The surface in question is a patch of phosphocarrier protein HPr from Eubacteriales, a small protein that relays phosphate in bacterial sugar uptake. Three kinds of ground meet here. A loop, Pro12 to His16, leads into a helix carrying Ala17 and Asp21. A second helix, Val48 to Leu54, offers mostly greasy side chains and ends in another loop, Gly55 to Pro57. Along one edge, Tyr38, Asp39 and Arg41 add polar and charged groups.

The binder is a 93-residue helical minibinder. Its first helix lies along the two loops, its second along the Met49 helix and the Arg41 edge, and its third between the two target helices. Every structure and every binding outcome below comes from computer prediction; nothing has been measured.

Target sequence: MQETFEFVVSNPMGLHANIADQLARTASLYQSDFTLNYDGRTVNLKSVMGVISLGVPQKARLSIVVSGDDAKAGIAALTKKIQELAL

Starting binder sequence: SELEEYAAAHRLIREHSDDFREIFEELARQGDGEADADAIAAEIFEEVARIANRAYREGKSSEEAFRLFLRWLLERIYLSEPLARLLRRRLAR

Folding the sequences together gives this model.
Amino acid sequence: MQETFEFVVSNPMGLHANIADQLARTASLYQSDFTLNYDGRTVNLKSVMGVISLGVPQKARLSIVVSGDDAKAGIAALTKKIQELAL
Amino acid sequence: SELEEYAAAHRLIREHSDDFREIFEELARQGDGEADADAIAAEIFEEVARIANRAYREGKSSEEAFRLFLRWLLERIYLSEPLARLLRRRLAR
């Protein structure tokens, strides 16, 4: 089962280490694979190091693909976390 | 300010994206299963931000800023030998 979510980063700080950590911890609660896509590059969203290596600034357009049996629950939790962080 | 520092970090990472990806992949490999991996990532990101911001304010290029970051990283106690070799090779170019 595969779910996709796209959004534009509104946070003026971009996707920095603290936000990356919280997204990775949220994604890690689920068995599904989470892939973060930015500017033609992809990383494992469960890897904080991978996420910060993208250099994601404000106004960046991101795509997240969640694949697995719990993908629907995973994408819902991640979307809620993104809103809570004001990302 | 923190905003300026984080913008500088993102700029430096994007301008040296292949280098940063290689370094961070090696850090992730060495930190697999380590309890402090998240703290190390945060420390590195914050230092990239401080180094880049200072370097850019001083009129230095992204390459100069990146080399300052590599020298800082080489002094970290958690640095593995494969990563140290990678950094030294990059500094020699």

The starting binder is the first parent sequence. Each candidate is compared with the parent sequence of the moment, and replaces it only if predicted to bind better.

### Candidate p.Ser17Asp/p.Arg21Gln/p.Leu27Tyr

Q: All three binder positions are on helix 2. Ser17 hydrogen-bonds to target Arg41, Arg21 sits near that same arginine with like charge, and Leu27 rests against Met49. In terms of predicted binding, is the triple variant an improvement or a regression over the parent sequence?

A: A regression, and a large one; the parent sequence stays. The model finds no placement it trusts, so new contacts cannot be read. Tyrosine's extra bulk and polarity at Met49 may contribute, but the three substitutions cannot be separated.

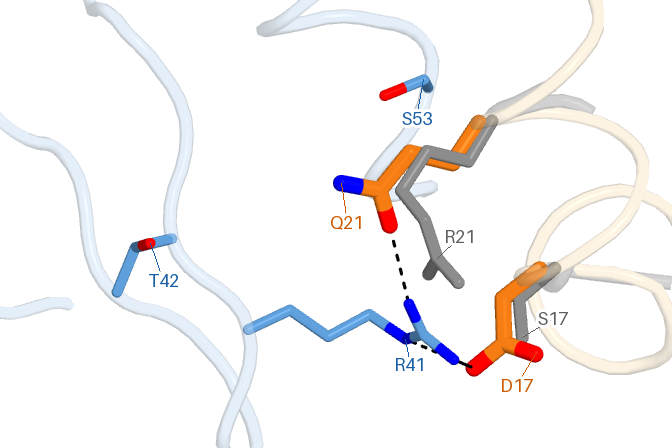
Binder substitutions p.Ser17Asp and p.Arg21Gln near target Arg41, Thr42 and Ser53, with old side chains gray, new ones orange and target residues blue. In every panel, a dashed line is a polar contact in that particular model; a bond that most other predictions lack is treated as absent in the text.

### Candidate p.Leu27Phe/p.Ala28Arg/p.Ala41His

Q: Leu27 covers Met49, and its neighbour Ala28 only grazes it. Ala41, on helix 3, fits against Val48 and Met49. Is the predicted effect of these substitutions on affinity positive, negative or null?

A: Negative, by a wide margin, so none is carried forward. The complex is not confidently modelled. All three new side chains are larger than the old ones, and crowding around Met49 is a plausible cause, though which one matters most is unknown.

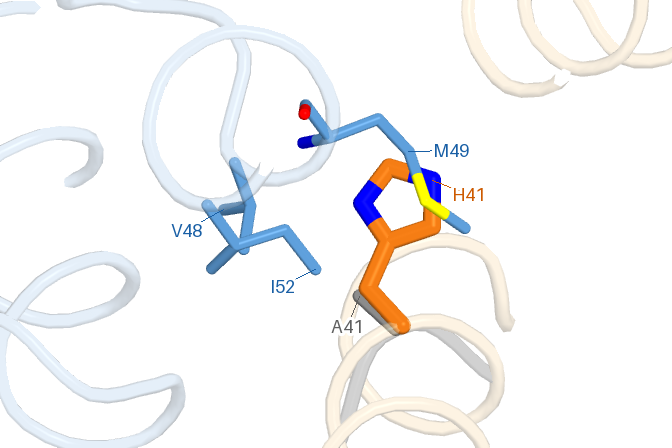
Binder substitution p.Ala41His, laid onto the earlier design's pose, beside target Val48, Met49 and Ile52.

### Candidate p.Ala41Phe

Q: Here Ala41 changes alone. Its small side chain lies against target Val48 and Met49. If it became phenylalanine, would you expect a stronger or weaker binder?

A: Weaker, by a large predicted margin; alanine stays. No reliable pose emerges. Phenylalanine is as greasy as its surroundings, so polarity is not the problem; its size probably is.

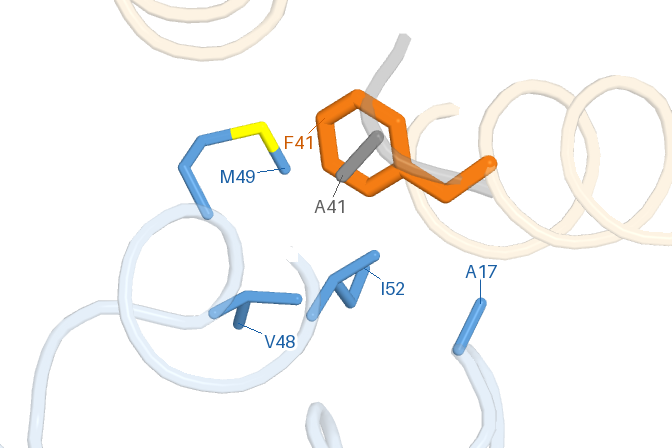
Binder substitution p.Ala41Phe near target Ala17, Val48, Met49 and Ile52.

### Candidate p.Leu3Arg/p.Arg21Ala/p.Asp38Asn

Q: Leu3, on helix 1, covers Pro12 and Met13. Arg21 faces the like charge of Arg41, and Asp38, on helix 3, faces the like charge of target Asp21. In the computational model, does the triple variant tighten or loosen the complex?

A: It loosens the complex severely, and the parent sequence is kept. The binding pose is lost. Placing a charged arginine against greasy Pro12 and Met13 is one likely cost, but the trial cannot assign blame.

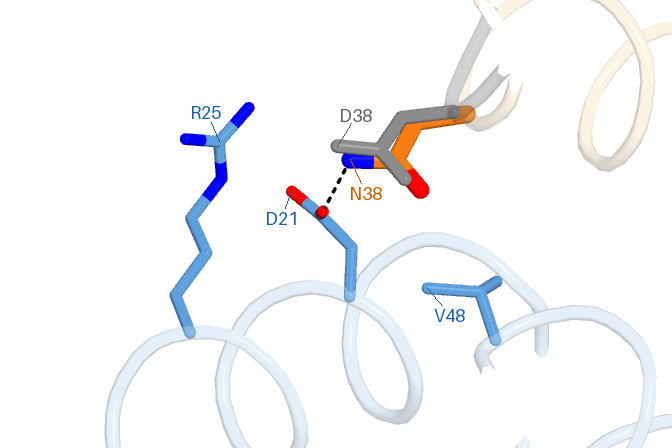
Binder substitution p.Asp38Asn near target Asp21, Arg25 and Val48.

### Candidate p.Ala41Tyr

Q: Back to Ala41 and its contacts with Val48 and Met49, this time with tyrosine, an aromatic ring bearing a hydroxyl. Is this predicted to be an improvement or a regression over the parent sequence?

A: A regression, again large, and Ala41 remains. The model cannot settle on an arrangement of the two proteins. As with phenylalanine, the simplest inference is too much bulk for the space.

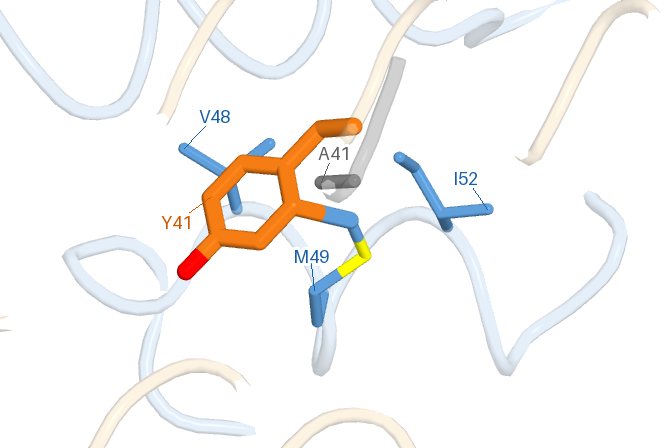
Binder substitution p.Ala41Tyr near target Val48, Met49 and Ile52.

### Candidate p.Leu3Asp

Q: Leu3 rests on target Pro12 and Met13. Aspartate is shorter and negatively charged. Is the predicted effect on affinity positive, negative or null?

A: Negative, and strongly so; leucine is retained. No dependable interface is left to describe. A charge facing a proline and a methionine gains little there and gives up greasy contact, which probably explains the loss.

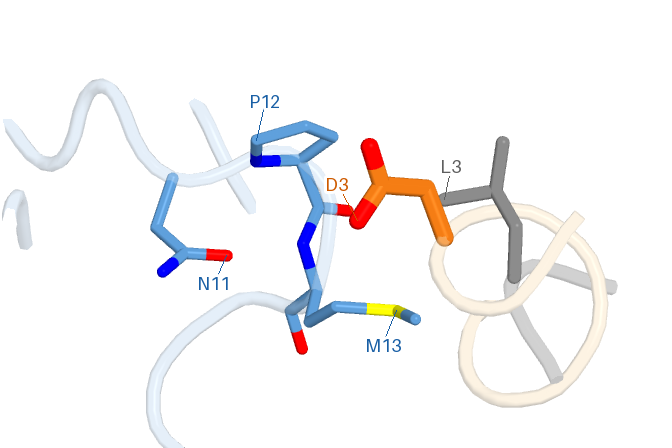
Binder substitution p.Leu3Asp, laid onto the earlier design's pose, near target Asn11, Pro12 and Met13.

### Candidate p.Leu3Phe/p.Ile13Ala/p.Arg21Gln

Q: Leu3 covers Pro12 and Met13; Ile13, further along helix 1, touches Ser53 and Gly55; Arg21 lies near Arg41. If all three changed, would you expect a stronger or weaker binder?

A: Much weaker, according to the prediction, so the parent sequence stands. The model offers no trustworthy pose. Trimming Ile13 to alanine removes greasy surface and may hurt, but the shared result does not isolate it.

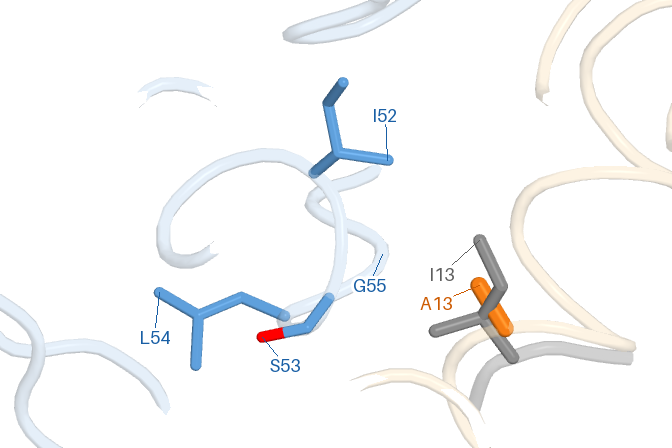
Binder substitution p.Ile13Ala near target Ile52, Ser53, Leu54 and Gly55.

### Candidate p.Leu27Ile

Q: Leu27 contacts Met49. Isoleucine has the same atoms, branched closer to the backbone. In the computational model, does the swap tighten or loosen the complex?

A: It tightens the complex, a plain gain, and Ile27 joins the parent sequence. Residue 27 still touches Met49. Elsewhere, His10 now reaches Gly14 and Leu15, and Arg14 meets Tyr38, while Ala41 loses Val48. A better fit of the branched side chain is possible, with some of the benefit arising at a distance.

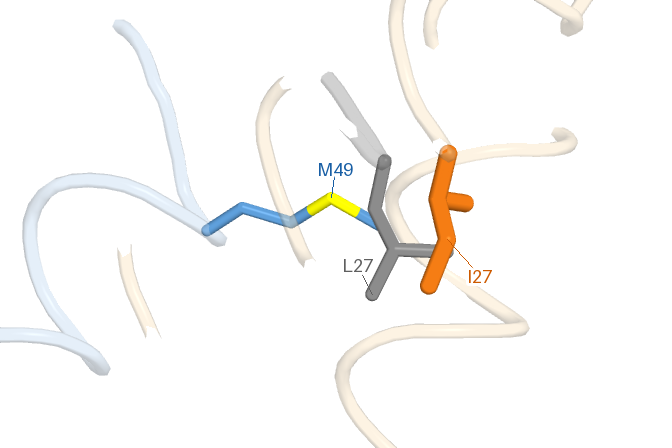
Binder substitution p.Leu27Ile against target Met49.

### Candidate p.Ala84Leu

Q: Ala84 sits on helix 5, with no steady contact to the target. Does leucine there give a predicted improvement or a regression?

A: A regression, plain rather than drastic, so alanine stays. Leu84 has no steady target contact either, and the interface does not explain the loss. An effect on the binder's own packing is conceivable.

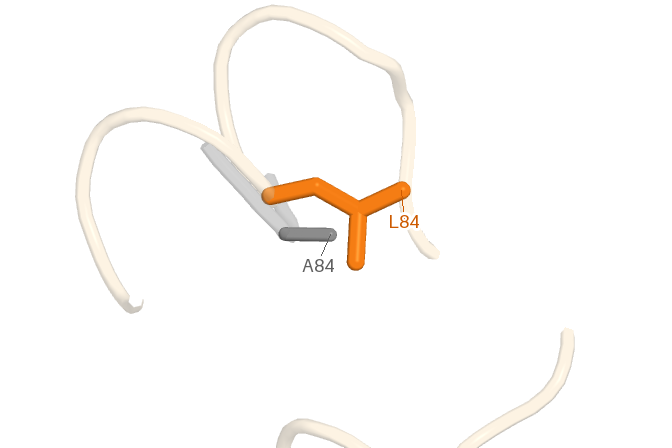
Binder substitution p.Ala84Leu, with no target residue close enough to be drawn.

### Candidate p.Glu2Trp/p.Ala37Tyr/p.Asp38Leu

Q: Glu2, near the start of helix 1, touches Met13. On helix 3, Ala37 touches Met49, while Asp38 touches Val48 and sits near the like charge of Asp21. Is the predicted effect of this bulky, greasier trio positive, negative or null?

A: Negative, with a large drop; nothing is carried forward. The model no longer places the binder with confidence. Added bulk is a reasonable suspect, but no single substitution can be singled out.

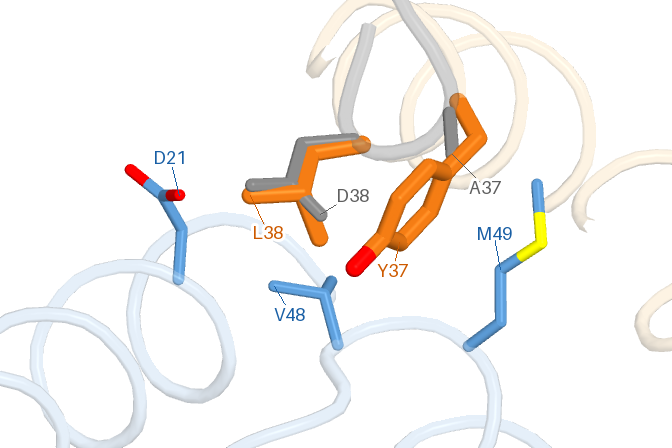
Binder substitutions p.Asp38Leu and p.Ala37Tyr, laid onto the earlier design's pose, near target Asp21, Val48 and Met49.

### Candidate p.Asp38Asn

Q: Asp38 touches Val48 and faces target Asp21, negative to negative. Asparagine is nearly the same size but uncharged. Alone, would it make a stronger or weaker binder?

A: Neither; predicted binding is comparable to before, and the parent sequence keeps Asp38. Asn38 still touches Val48, without the like charge. Meanwhile His10 loses Leu15 and Arg14 loses Tyr38, which may offset any relief.

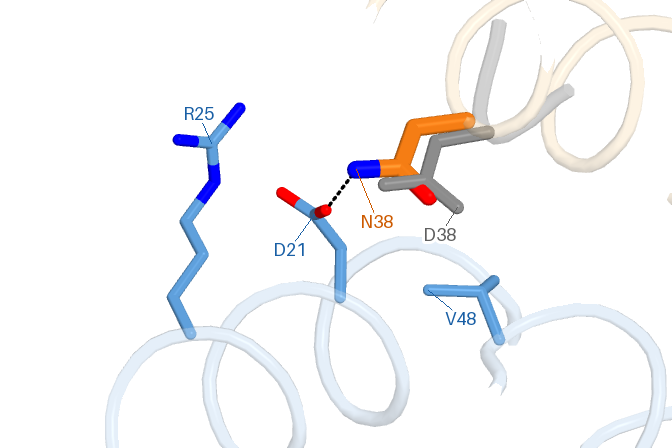
Binder substitution p.Asp38Asn near target Asp21, Arg25 and Val48.

### Candidate p.Ile13Gln

Q: Ile13 now lies against target Ile52, Ser53 and Gly55. Glutamine is of similar length but polar. In the computational model, does it tighten or loosen the complex?

A: It loosens the complex greatly, and isoleucine is kept. No convincing pose survives. A polar amide is probably a poor replacement for a greasy side chain beside Ile52.

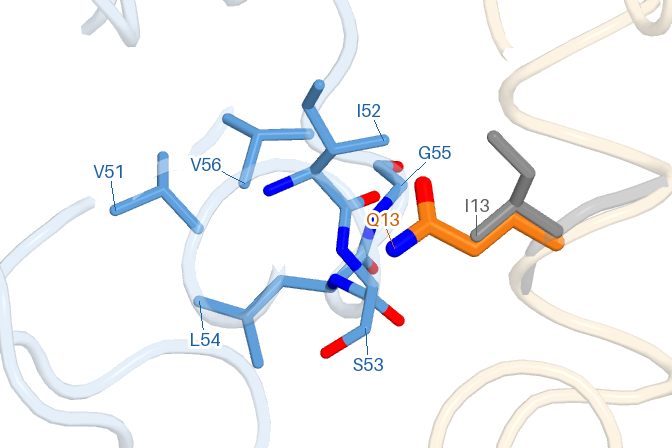
Binder substitution p.Ile13Gln, laid onto the earlier design's pose, near target residues Val51 to Val56.

### Candidate p.Ser17Arg

Q: Ser17 hydrogen-bonds to Arg41. Arginine is far longer and brings a positive charge near another one. Is it a predicted improvement or a regression?

A: An improvement, a plain one, and Arg17 enters the parent sequence. It forms a salt bridge with target Asp39, hydrogen-bonds to the backbone of Leu54 and lies along Arg41. The attraction to Asp39 likely outweighs the like charge of Arg41.

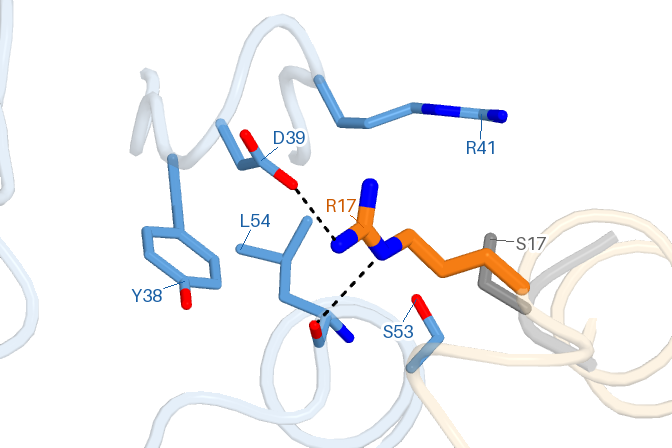
Binder substitution p.Ser17Arg near target Tyr38, Asp39, Arg41, Ser53 and Leu54.

### Candidate p.Ala41Glu

Q: Ala41 touches Val48 and Met49. Glutamate is longer and negatively charged. Is the predicted effect on affinity positive, negative or null?

A: Negative, and large; alanine holds its place. The model loses its grip on the complex. Glutamate brings both size and charge to a greasy spot, and either could be to blame.

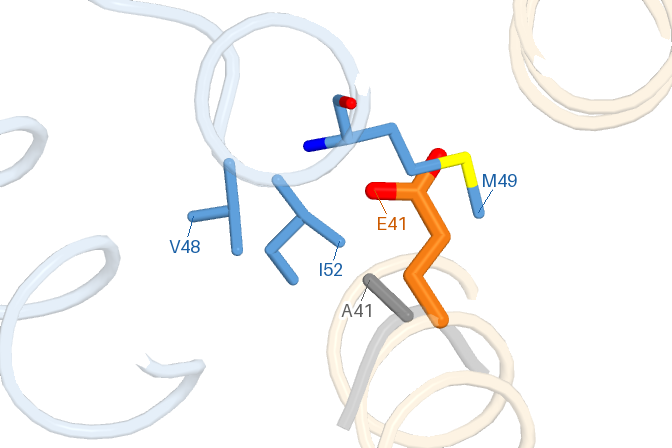
Binder substitution p.Ala41Glu, laid onto the earlier design's pose, near target Val48, Met49 and Ile52.

### Candidate p.His10Asn/p.Asp38Asn/p.Glu47Gly

Q: His10 hydrogen-bonds to the backbone of Met13 and Val56 and touches both loops. Asp38 faces Asp21, and Glu47, on helix 3, has no steady target contact. Together, do these make a stronger or weaker binder?

A: Stronger, by a plain predicted margin, and all three are carried forward. Asn10 keeps both backbone hydrogen bonds and adds one to Leu15, though it touches fewer loop residues. Asn38 now hydrogen-bonds to Asp21, where the aspartate met like charge. Gly47 still touches nothing steadily. The gain belongs to the set.

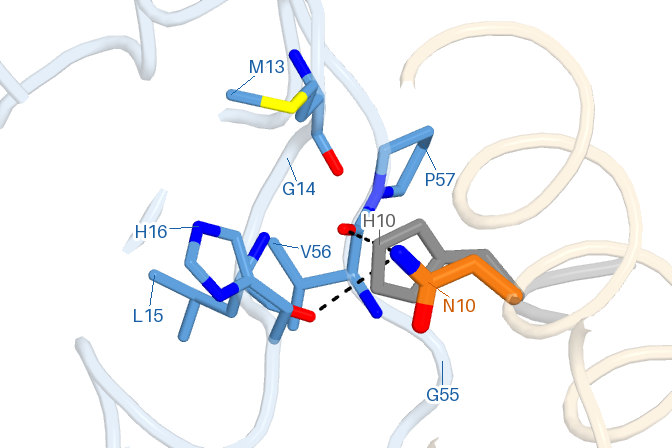
Binder substitution p.His10Asn near target Met13 to His16 and Gly55 to Pro57.

### Candidate p.Asn10Gly

Q: Asn10 hydrogen-bonds to the backbone of Met13, Leu15 and Val56. Glycine has no side chain to do so. In the computational model, does the complex tighten or loosen?

A: It loosens markedly, so Asn10 stays. Gly10 only brushes Gly55. Arg21 also loses its hydrogen bond to the backbone of Thr42, and Ala28 its contact with Met49. The missing polar side chain is the likeliest cause.

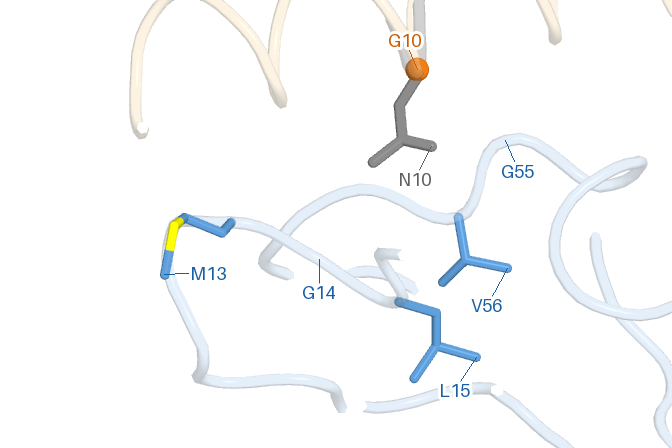
Binder substitution p.Asn10Gly near target Met13, Gly14, Leu15, Gly55 and Val56.

### Candidate p.Ile40Leu/p.Ala42Ile/p.Glu81Asp

Q: Ile40 has no steady target contact, Ala42 barely meets Ala17, and Glu81, on helix 5, is away from the target. Is the combination a predicted improvement or a regression?

A: Neither; it performs on par, and the parent sequence is unchanged. Leu40 reaches Met49 and Ile42 covers Ala17 and Asp21, but Asn10 loses its hydrogen bond to the backbone of Leu15. Gains and losses may cancel.

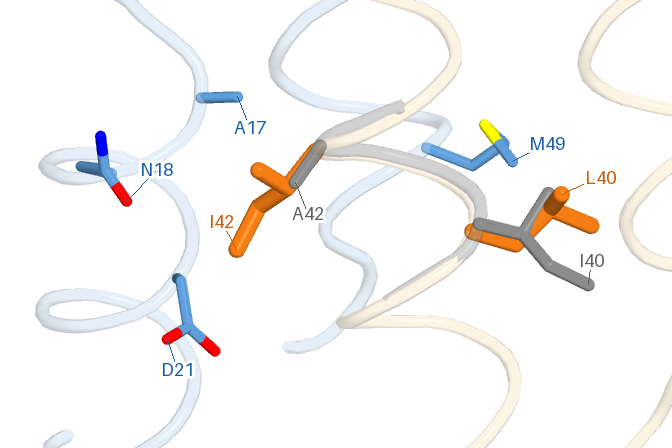
Binder substitutions p.Ala42Ile and p.Ile40Leu near target Ala17, Asn18, Asp21 and Met49.

### Candidate p.Phe24Leu

Q: Phe24, on helix 2, covers Met49, Ile52 and Ser53. Leucine is also greasy, but smaller and not aromatic. Is the predicted effect positive, negative or null?

A: Null, and Phe24 is retained. Leu24 touches the same three residues, which suggests that this spot needs a greasy side chain more than an aromatic ring.

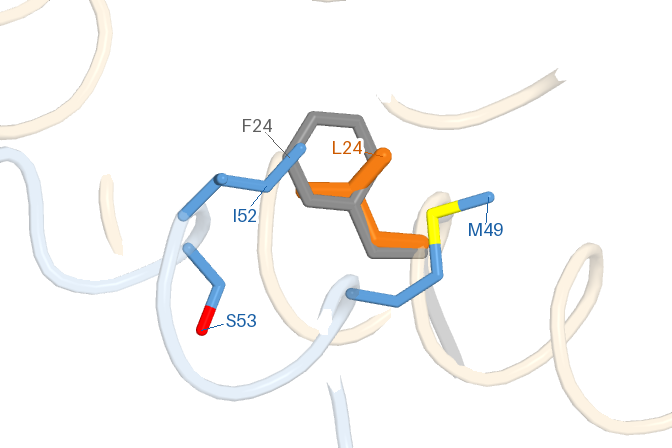
Binder substitution p.Phe24Leu near target Met49, Ile52 and Ser53.

### What this target wants from a binder

The best design is the last parent sequence, carrying p.His10Asn, p.Ser17Arg, p.Leu27Ile, p.Asp38Asn and p.Glu47Gly. It is predicted to bind far better than the start.

Final binder sequence: SELEEYAAANRLIREHRDDFREIFEEIARQGDGEADANAIAAEIFEGVARIANRAYREGKSSEEAFRLFLRWLLERIYLSEPLARLLRRRLAR

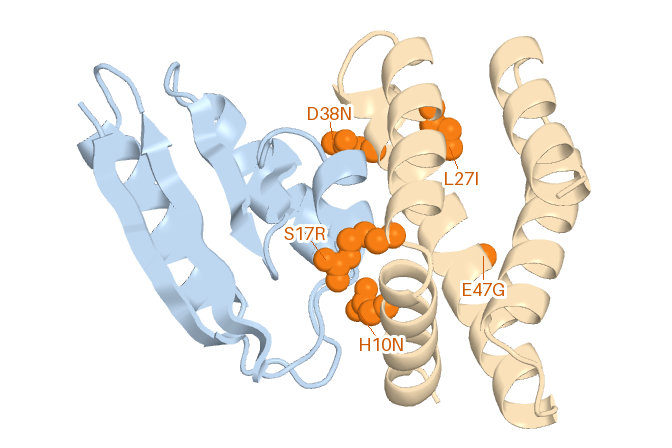
The whole final complex, with the target pale blue, the binder pale orange and the side chains that differ from the start shown as orange spheres.

The predictions favor greasy side chains over the target's greasy ground. Leu3 suits Pro12 and Met13, where aspartate alone is very costly; Ile13 suits the Ile52 to Gly55 stretch, where glutamine is. At position 27, isoleucine beats leucine against Met49, while phenylalanine and tyrosine appear only in failing combinations, so their own effects remain uncertain. Position 24 accepts phenylalanine or leucine.

Position 41 should stay small. Phenylalanine, tyrosine and glutamate each fail there alone, and histidine fails in company.

At the loops, position 10 wants a polar side chain that can hydrogen-bond to the target's backbone. Asparagine does this in the best design, though its advantage over histidine was never isolated; glycine is a poor choice. On the charged edge, a long, positive Arg17 can reach Asp39 despite nearby Arg41. Facing Asp21, asparagine alone matches aspartate, so removing the like charge is safe but not a proven gain.

Finally, avoid assuming that positions far from the target are free: leucine at position 84 is predicted to weaken binding without touching HPr at all.